Mutating a minibinder against a glycerol-3-phosphate responsive antiterminator

The starting design is a 67-residue helical minibinder that rests its first and third helices against the target, a glycerol-3-phosphate responsive antiterminator from Schaedlerella sp. (possibly a single domain of it).

Target: MKLSEILADFPMIAAVRNEDDLRECFKTQCKIIFILYGSICNITEIVKQVKAHGKIAIVHMDFVTGMAIRDVSVEFILRNAGADGIVSTKPNLVKEAQKQGFIAIQRTFLVDSIALNSLEKQVELSMPSAIEIMPGIMPDIIRQVKSAVKIPVISGGLLSEKKHVITALSAGADAVSTTNHALWYA

Starting design: MSEEVRRIEKEALELLERGEYREMARKALAAIRAGRSPSDRFALEVILSDAKDKLGDPEAFEEILRE

Computed backbone of the complex, before any changes:
């Protein structure tokens, strides 16, 4: 199933930072889990738990303690740990995951107009399955990004209320991602 | 997401700012009952849920459901 179809089915992604978040996300209808914690010692077990609950496991490569930012680390996460894909700010890791035929999500911090203006080039470089923009609650920025790229746009960061979810989706985001447990149950 | 539901989302945000939670709930509920794709339904259910929370009156909400 393509990522775009999964997002259209349930456009809320649970982002988990610790074991408490992980246990809570299994109670939700969220189909995609962003794993934002772990180490080389336990990431395989975390991925196994997510998949055992029928969820799609996406590992944020930048947050795995002890893991080098190298192509071999992508191979480990996808093929040994069994993750369904990765999310990373590092375009080369995203590109490697995409080359191997896995879900590859480019996280981009939109800190200024230069970052926004270079977005199309970044997408061309890393060839991601989707882009996650941070912060993602500004409707004009979401609209600009959606018009600039042809892949799914995930709105992340600073979502603390249901109105933020409504705003992001209204502006064209294909999904939202949040660590806020209450929003997972919306 | 359909253009109609995006319009409803914008209207809901305006109603939310004005404190018109009953109308917000009614619009979302009517749109849900018209039949929707999964992503459209998700958005409308978030709107309905927020309206319910803000209304803070379970009996009033049940009356809207019965309409």
């Amino acid at each position: 199933m393509k990522l775009s179809e999964i997002l259209a089915d349930f456009p809320m992604i649970a982002a988990v930072r610790n074991e408490d978040d992980l246990r809570e996300c299994f109670k939700t209808q969220c189909k995609i889990i962003f794993i934002l914690y772990g180490s080389i010692c336990n990431i395989t077990e975390i991925v196994k738990q997510v998949k055992a609950h029928g969820k799609i496991a996406i590992v944020h490569m930048d947050f795995v303690t002890g893991m080098a930012i190298r192509d071999v680390s992508v191979e480990f996460i996808l093929r040994n740990a069994g993750a369904d894909g990765i999310v990373s700010t590092k375009p080369n890791l995203v590109k490697e995951a995409q080359k191997q035929g896995f879900i590859a999500i480019q996280r981009t911090f939109l800190v200024d107009s230069i970052a926004l203006n270079s977005l199309e080039k970044q997408v061309e470089l890393s060839m991601p399955s989707a882009i996650e923009i941070m912060p993602g609650i500004m409707p004009d920025i979401i609209r600009q990004v959606k018009s600039a790229v042809k892949i799914p746009v995930i709105s992340g960061g600073l979502l603390s209320e249901k109105k933020h979810v409504i705003t992001a989706l209204s502006a064209g985001a294909d999904a939202v991602s949040t660590t806020n447990h209450a929003l997972w149950y919306a | 997401m359909s253009e109609e539901v995006r319009r409803i989302e914008k209207e809901a945000l305006e109603l939310l700012e004005r404190g018109e939670y009953r109308e917000m709930a009614r619009k979302a509920l009517a749109a849900i009952r018209a039949g929707r794709s999964p992503s459209d339904r998700f958005a409308l259910e978030v709107i309905l849920s927020d309206a319910k929370d803000k209304l803070g009156d379970p009996e009033a909400f049940e009356e809207i459901l019965r309409e």

From the first helix, binder Glu9, Leu13 and Leu16 lie along the target helix running from Lys162 to Ser170. From the third, binder Pro38 and Ser39 meet target Asp9 and Ala8, Phe42 and Val46 cover a mostly nonpolar patch, and Ser49, Asp50 and Asp53 gather around target Lys162.

Nothing here is measured in a lab: the structures are predicted, and each outcome is a computed judgment of the interface. Mutations are always in the binder, and each design is compared with the reference, the best design up to that point.

1. True or false: the L16Y/V46R design binds the target less tightly than the reference. True, far less tightly by prediction, and no reliable complex emerges. Binder Leu16 normally lies against target Lys163, and Val46 sits among target Lys162, Val165, Ile166 and Ala186. A long, positive arginine probably fits that mostly nonpolar site badly, though the tyrosine may contribute.

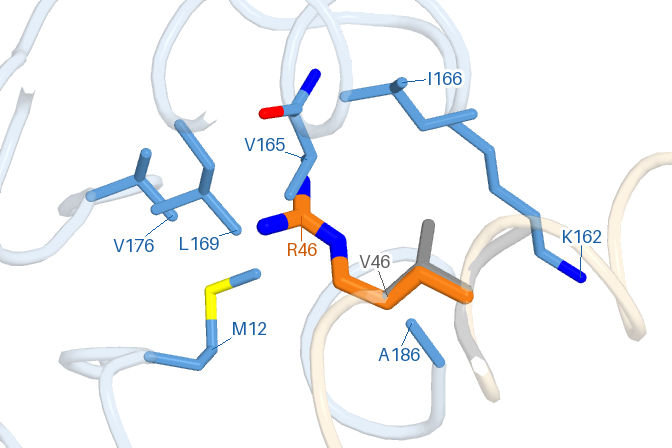
V46R overlaid on the reference pose near target Lys162, Val165, Ile166 and Ala186, with the old side chain gray, the new one orange and target residues blue. The close-ups each come from a single predicted structure, whose polar contacts are dashed; some don't hold up in repeat predictions, and the text doesn't count them.

2. Might K10R/A43G make this a weaker binder? Not weaker; it is predicted to be stronger, and it becomes the reference. Binder Lys10 sits near the like-charged target Arg143, whereas Arg10 hydrogen-bonds to the backbone of target Ser170. Position 43 only grazes target Leu169 as either residue. The unchanged binder Arg6 also gains hydrogen bonds to the backbone of target Leu169 and Gly172. These bonds may explain the gain, but neither mutation can be credited alone.

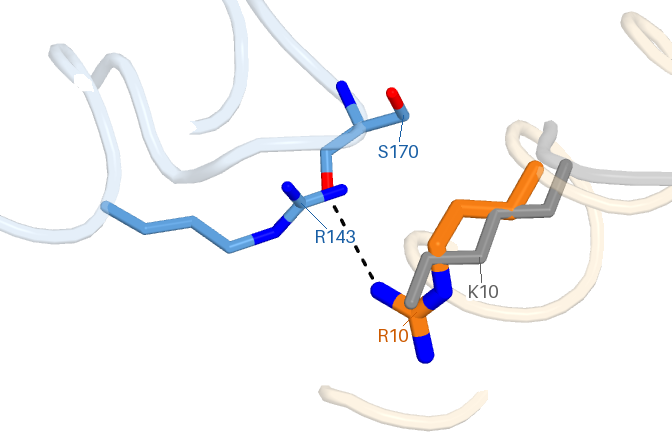
K10R with target Arg143 and Ser170.

3. Is it true that L16E/D53W would leave binding unaffected? No, predicted binding drops. Binder Glu16 keeps little of the leucine's contact with target Lys163, and Trp53 finds no steady partner where the aspartate forms a salt bridge with target Lys162. Binder Asp50 now touches target Ile166, apparently too little to compensate.

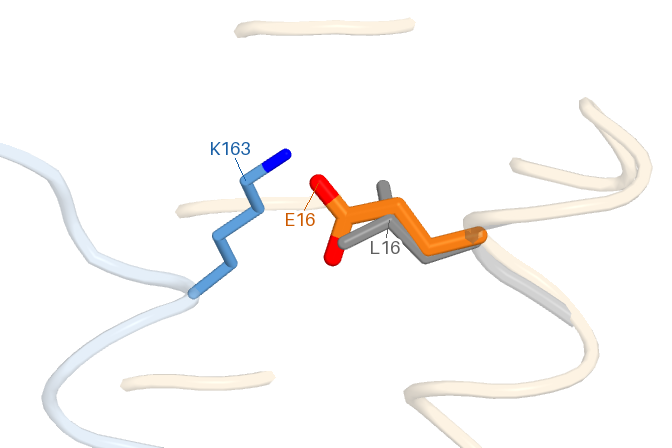
L16E beside target Lys163.

4. Will the target be bound less tightly after S39N/F42H? Yes, much less tightly in the model, which cannot place the binder with any certainty. In the reference, binder Ser39 shares a backbone hydrogen bond with target Ala8, and Phe42 lies against target Phe10, Pro11, Met12 and Leu169. Histidine keeps a ring but is smaller and more polar, a likely mismatch for this greasy patch.

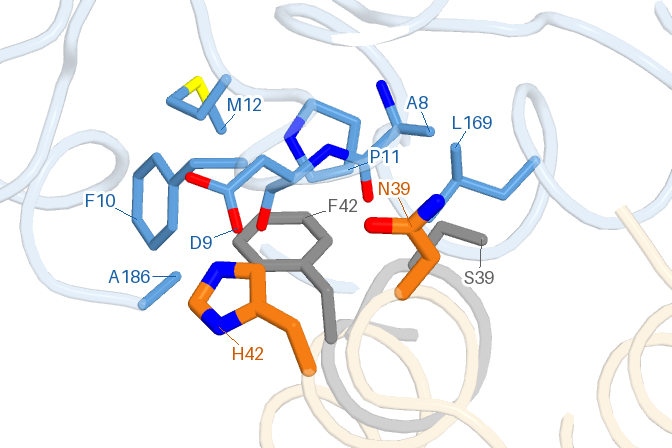
S39N/F42H overlaid on the reference pose near target Ala8, Phe10, Pro11, Met12 and Leu169.

5. What does E9D/D50S do to binding? It brings a predicted reduction. The shorter binder Asp9 still touches target Ile166 and Ser170, but loses the glutamate's contact with Leu169 and its hydrogen bond to the Ser170 backbone. Binder Ser50 stays against target Lys162, while Arg6 trades its bond to target Gly172 for a salt bridge with Asp174. Lost reach at position 9 is a plausible cause.

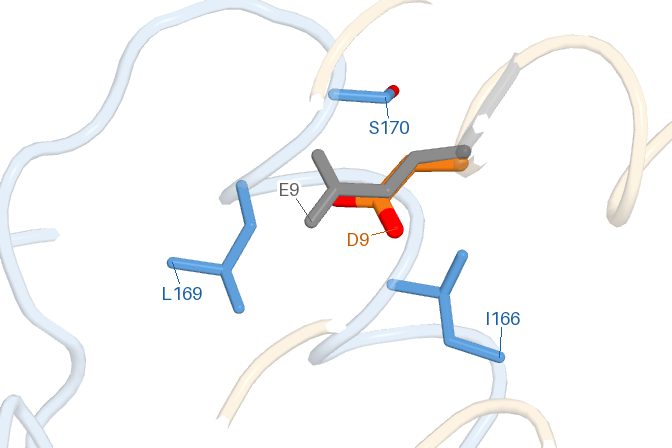
E9D with target Ile166, Leu169 and Ser170.

6. True or false: F42H/D53I loosens the hold on the target. True, and the predicted loss is large, with no dependable binding arrangement. Binder Ile53 cannot form the aspartate's salt bridge to target Lys162, and His42 again puts a polar ring where the reference meets target Phe10, Pro11, Met12 and Leu169. A second collapse involving histidine makes it the leading suspect, although it is never tested alone.

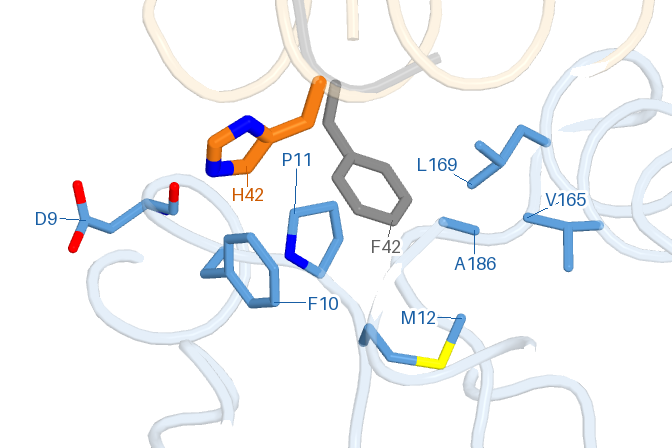
F42H overlaid on the reference pose near target Phe10, Pro11, Met12 and Leu169.

7. Can you tell whether R6Q/F42L gives a weaker binder? Yes, a weaker one is predicted. In the reference, binder Arg6 hydrogen-bonds to the backbone of target Leu169, Gly172 and Ala173, while Gln6 merely rests against Ser170. Binder Leu42 keeps the phenylalanine's partners, and Arg10 comes close to the like-charged target Arg143. The lost hydrogen bonds offer the clearest explanation, though leucine may also fill its site less well.

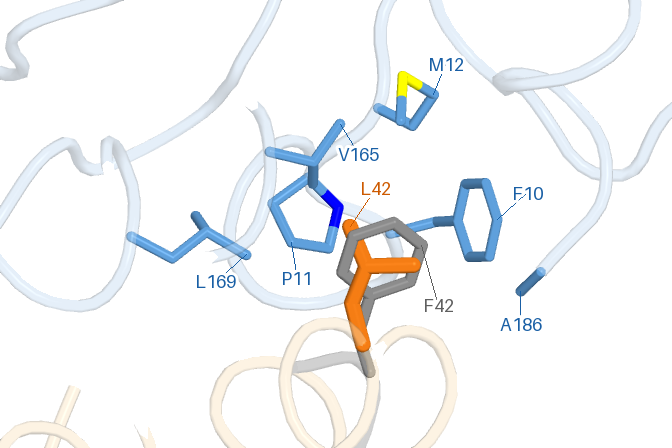
F42L with target Phe10, Pro11, Met12 and Leu169.

8. Would R6K/I47L leave binding as it is? No, predicted binding falls sharply. Binder Lys6 keeps the positive charge but none of the backbone bonds, suggesting that arginine's broad, multi-donor tip matters. Binder Leu47 still touches target Ile166. Elsewhere, binder Leu13 gains contact with target Lys163, but Glu9 loses Leu169 and its bond to Ser170, and Val46 loses Val165.

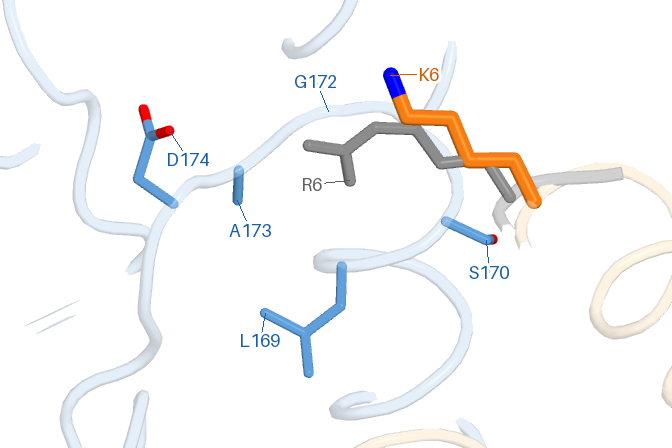
R6K with target Leu169, Ser170, Gly172 and Ala173.

9. Will the target be held less tightly after R10Q/D50S? No, about equally tightly by prediction, so the reference stays. Binder Gln10 only brushes target Ser170, giving up the arginine's hydrogen bond, and Ser50 lies against target Lys162 as the aspartate does. Neither that bond nor the charge at position 50 seems essential here.

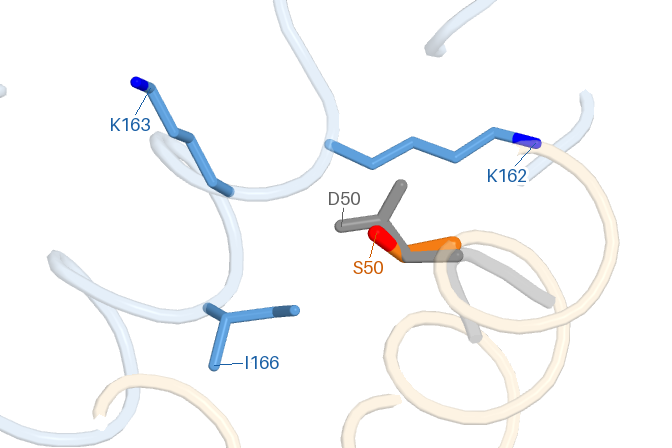
D50S with target Lys162, Lys163 and Ile166.

10. What is the binding outcome of E9L/L13F? A large predicted reduction. Binder Leu9 touches target Leu169 and Ser170, but lacks the glutamate's hydrogen bond and its contact with Ile166. Binder Phe13 keeps target Ile166 and loses Thr167, while Arg10 settles against Ser170. The bulky ring may disturb how the helices meet, but this design cannot separate the two mutations.

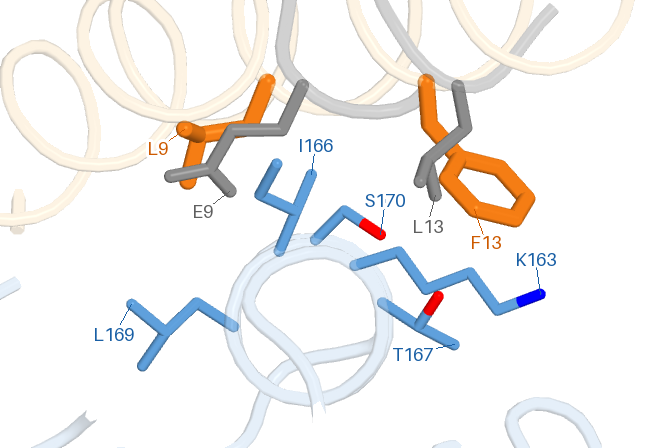
E9L/L13F with target Ile166, Thr167, Leu169 and Ser170.

11. True or false: the E9L/E17D design binds less tightly than the reference. False; it is predicted to bind more tightly and becomes the new reference, retaining K10R/A43G. Binder Leu9 now covers target Ile166, Leu169 and Ser170, a largely nonpolar surface that suits it. Binder Asp17 forms a salt bridge with target Lys163, where the glutamate has no steady contact. The gain comes despite losing the hydrogen bonds from binder Glu9 to Ser170 and from Arg6 to Gly172. It also points to Phe13 as the likelier problem in design 10.

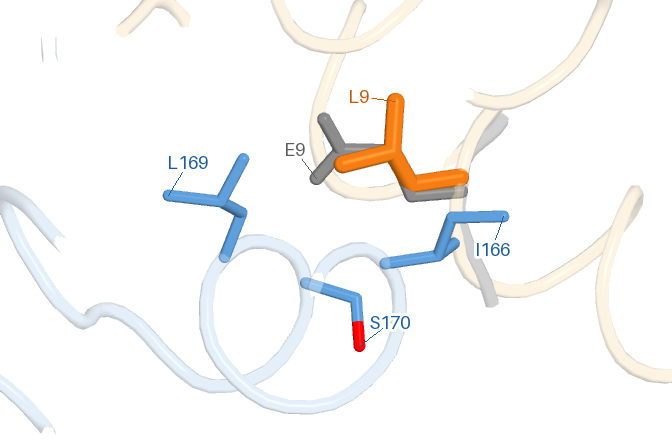
E9L with target Ile166, Leu169 and Ser170.

12. Might L9N/F42L weaken the binder? Yes, greatly, according to the prediction. The polar binder Asn9 only grazes target Ile166 and Ser170, and both it and Leu42 lose target Leu169. Binder Arg6 shifts onto Ser170, losing its backbone bonds to Leu169 and Ala173 and its contact with Gly172. Uncovering Leu169 from both sides may unsettle this whole region.

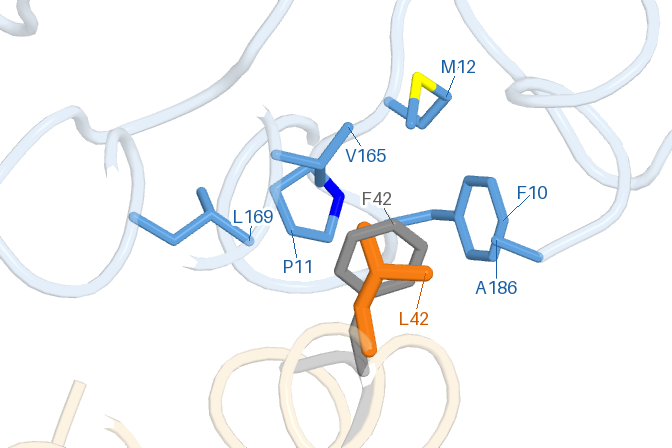
F42L with target Phe10, Pro11, Met12 and Leu169.

13. Is it true that L16Q/V46I would leave binding unaffected? Yes, essentially unaffected in the model, and neither mutation is kept. Binder Gln16 lies against target Lys163 as the leucine does. Binder Ile46 loses target Lys162 but keeps Val165, Ile166 and Ala186, while Asp50 picks up Ile166. A slightly larger branched, nonpolar side chain appears to fit at position 46.

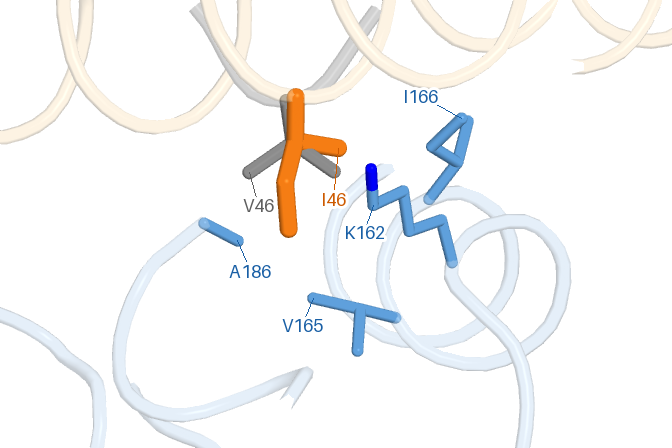
V46I with target Lys162, Val165, Ile166 and Ala186.

14. Will the target be bound less tightly after R6Q/G43V? Yes, far less tightly by prediction. Binder Gln6 has no lasting contact, forfeiting the bonds to target Leu169 and Ala173, and Val43 only brushes target Pro11 and Leu169. Binder Ser39 gains contacts with target Ala8 and Asp9, but Met1 loses Leu169, Pro38 loses Asp9, and Arg10 loses its bond to Ser170. Such scattered changes suggest that the binder shifts, perhaps nudged by the valine.

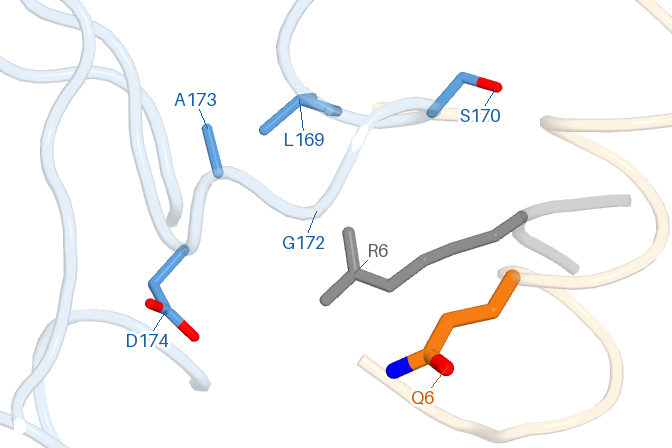
R6Q with target Leu169, Ser170, Gly172 and Ala173.

15. What does P38F/D50S do to binding? It lowers predicted binding. Binder Phe38 still touches target Asp9 and Ser50 still touches target Lys162, so the contacts do not explain the drop. Since D50S is tolerated in design 9, suspicion falls on the loss of proline, which often suits the start of a helix.

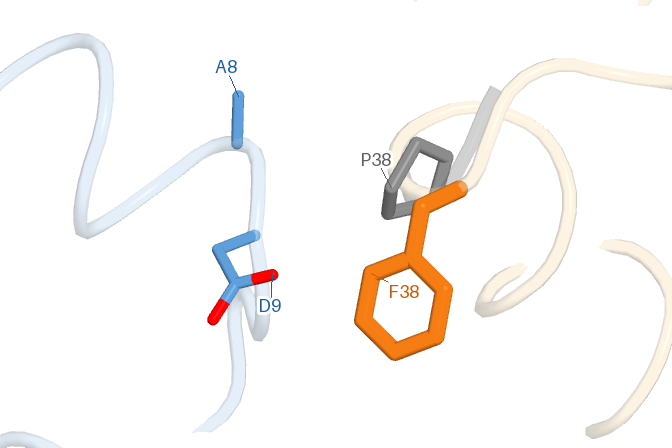
P38F with target Ala8 and Asp9.

16. True or false: S39R/V46P binds less tightly than the reference. True; the predicted loss is severe, with no trustworthy complex. The small binder Ser39 normally sits close against target Ala8, where arginine may lack room. Pro46 probably distorts the third helix just where the valine meets target Val165, Ile166 and Ala186. Either could be responsible.

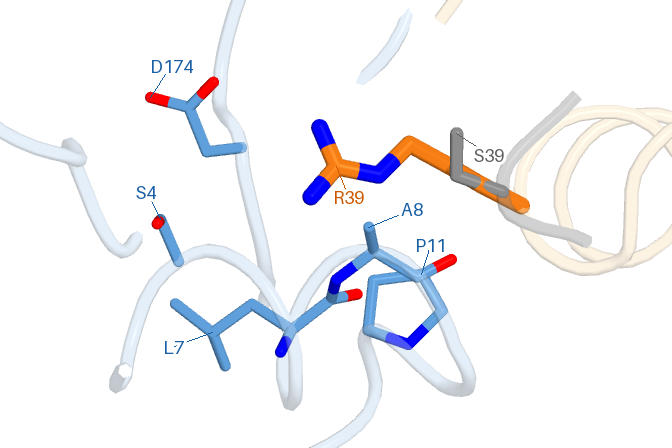
S39R overlaid on the reference pose near target Leu7, Ala8, Pro11 and Asp174.

17. Can you tell whether R10Y/L13D makes a weaker binder? Yes, a much weaker one is predicted. Binder Tyr10 keeps only a faint touch on target Ser170 in place of a hydrogen bond. Binder Asp13 gains a salt bridge with target Lys163 and a hydrogen bond to Thr167, but both it and Leu9 lose Ile166, and Arg6 loses its bond to Ala173. The new polar contacts apparently cannot replace the nonpolar cover over Ile166.

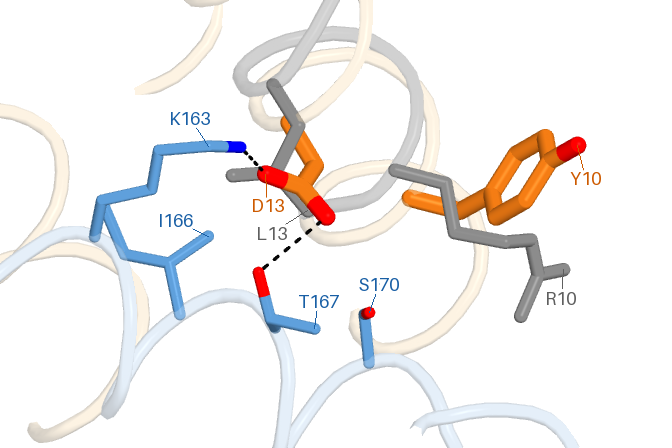
R10Y/L13D with target Lys163, Ile166, Thr167 and Ser170.

18. Would D17K/P38M leave binding unchanged? No, predicted binding drops. Binder Lys17 loses the salt bridge to target Lys163, now a like charge, and finds no other steady partner. Binder Met38 touches target Asp9 as the proline does. The charge reversal is a natural explanation, but the loss of proline may count too.

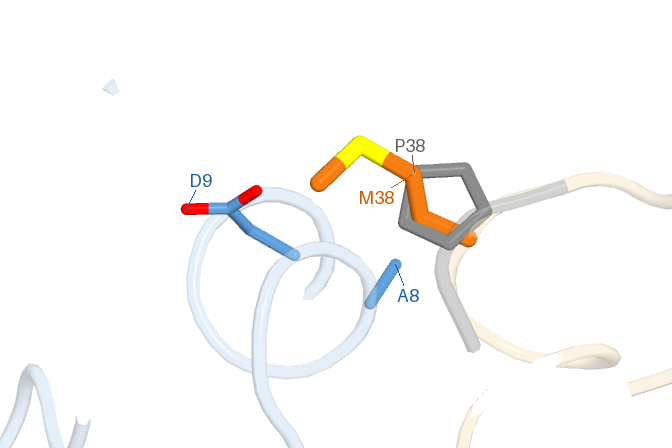
P38M with target Ala8 and Asp9.

The best design overall is design 11, which carries E9L/K10R/E17D/A43G. It is predicted to bind better than the starting design, and its interface is modelled with confidence.

Final design: MSEEVRRILREALELLDRGEYREMARKALAAIRAGRSPSDRFGLEVILSDAKDKLGDPEAFEEILRE

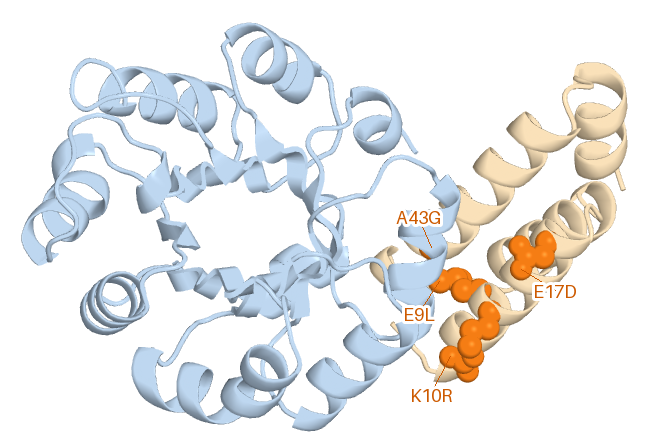
The whole final complex, with the target pale blue, the binder pale orange and the side chains that differ from the start as orange spheres.

Because the mutations come in pairs, what this target wants is inferred from patterns across designs. The predictions favor a nonpolar core: binder Leu9 and Leu13 over target Ile166 and its neighbors, Phe42 against target Phe10, Pro11, Met12 and Leu169, and valine or isoleucine at position 46 against target Val165, Ile166 and Ala186.

Around that core, they favor binder Arg6 bonding to the target backbone at Leu169 and Ala173, and Asp17 and Asp53 pairing with target Lys163 and Lys162. They also favor keeping Pro38, Ser39 and a small residue at position 43. Binder positions 10, 16 and 50 look more forgiving, with glutamine, glutamine and serine respectively appearing in designs of unchanged predicted binding.

The predictions argue against replacing Arg6, even with lysine, and against removing the acids that pair with the target's lysines. They likewise disfavor short polar side chains at position 9, a bulky ring or an acid at 13, histidine or leucine at 42, and arginine or proline at 46.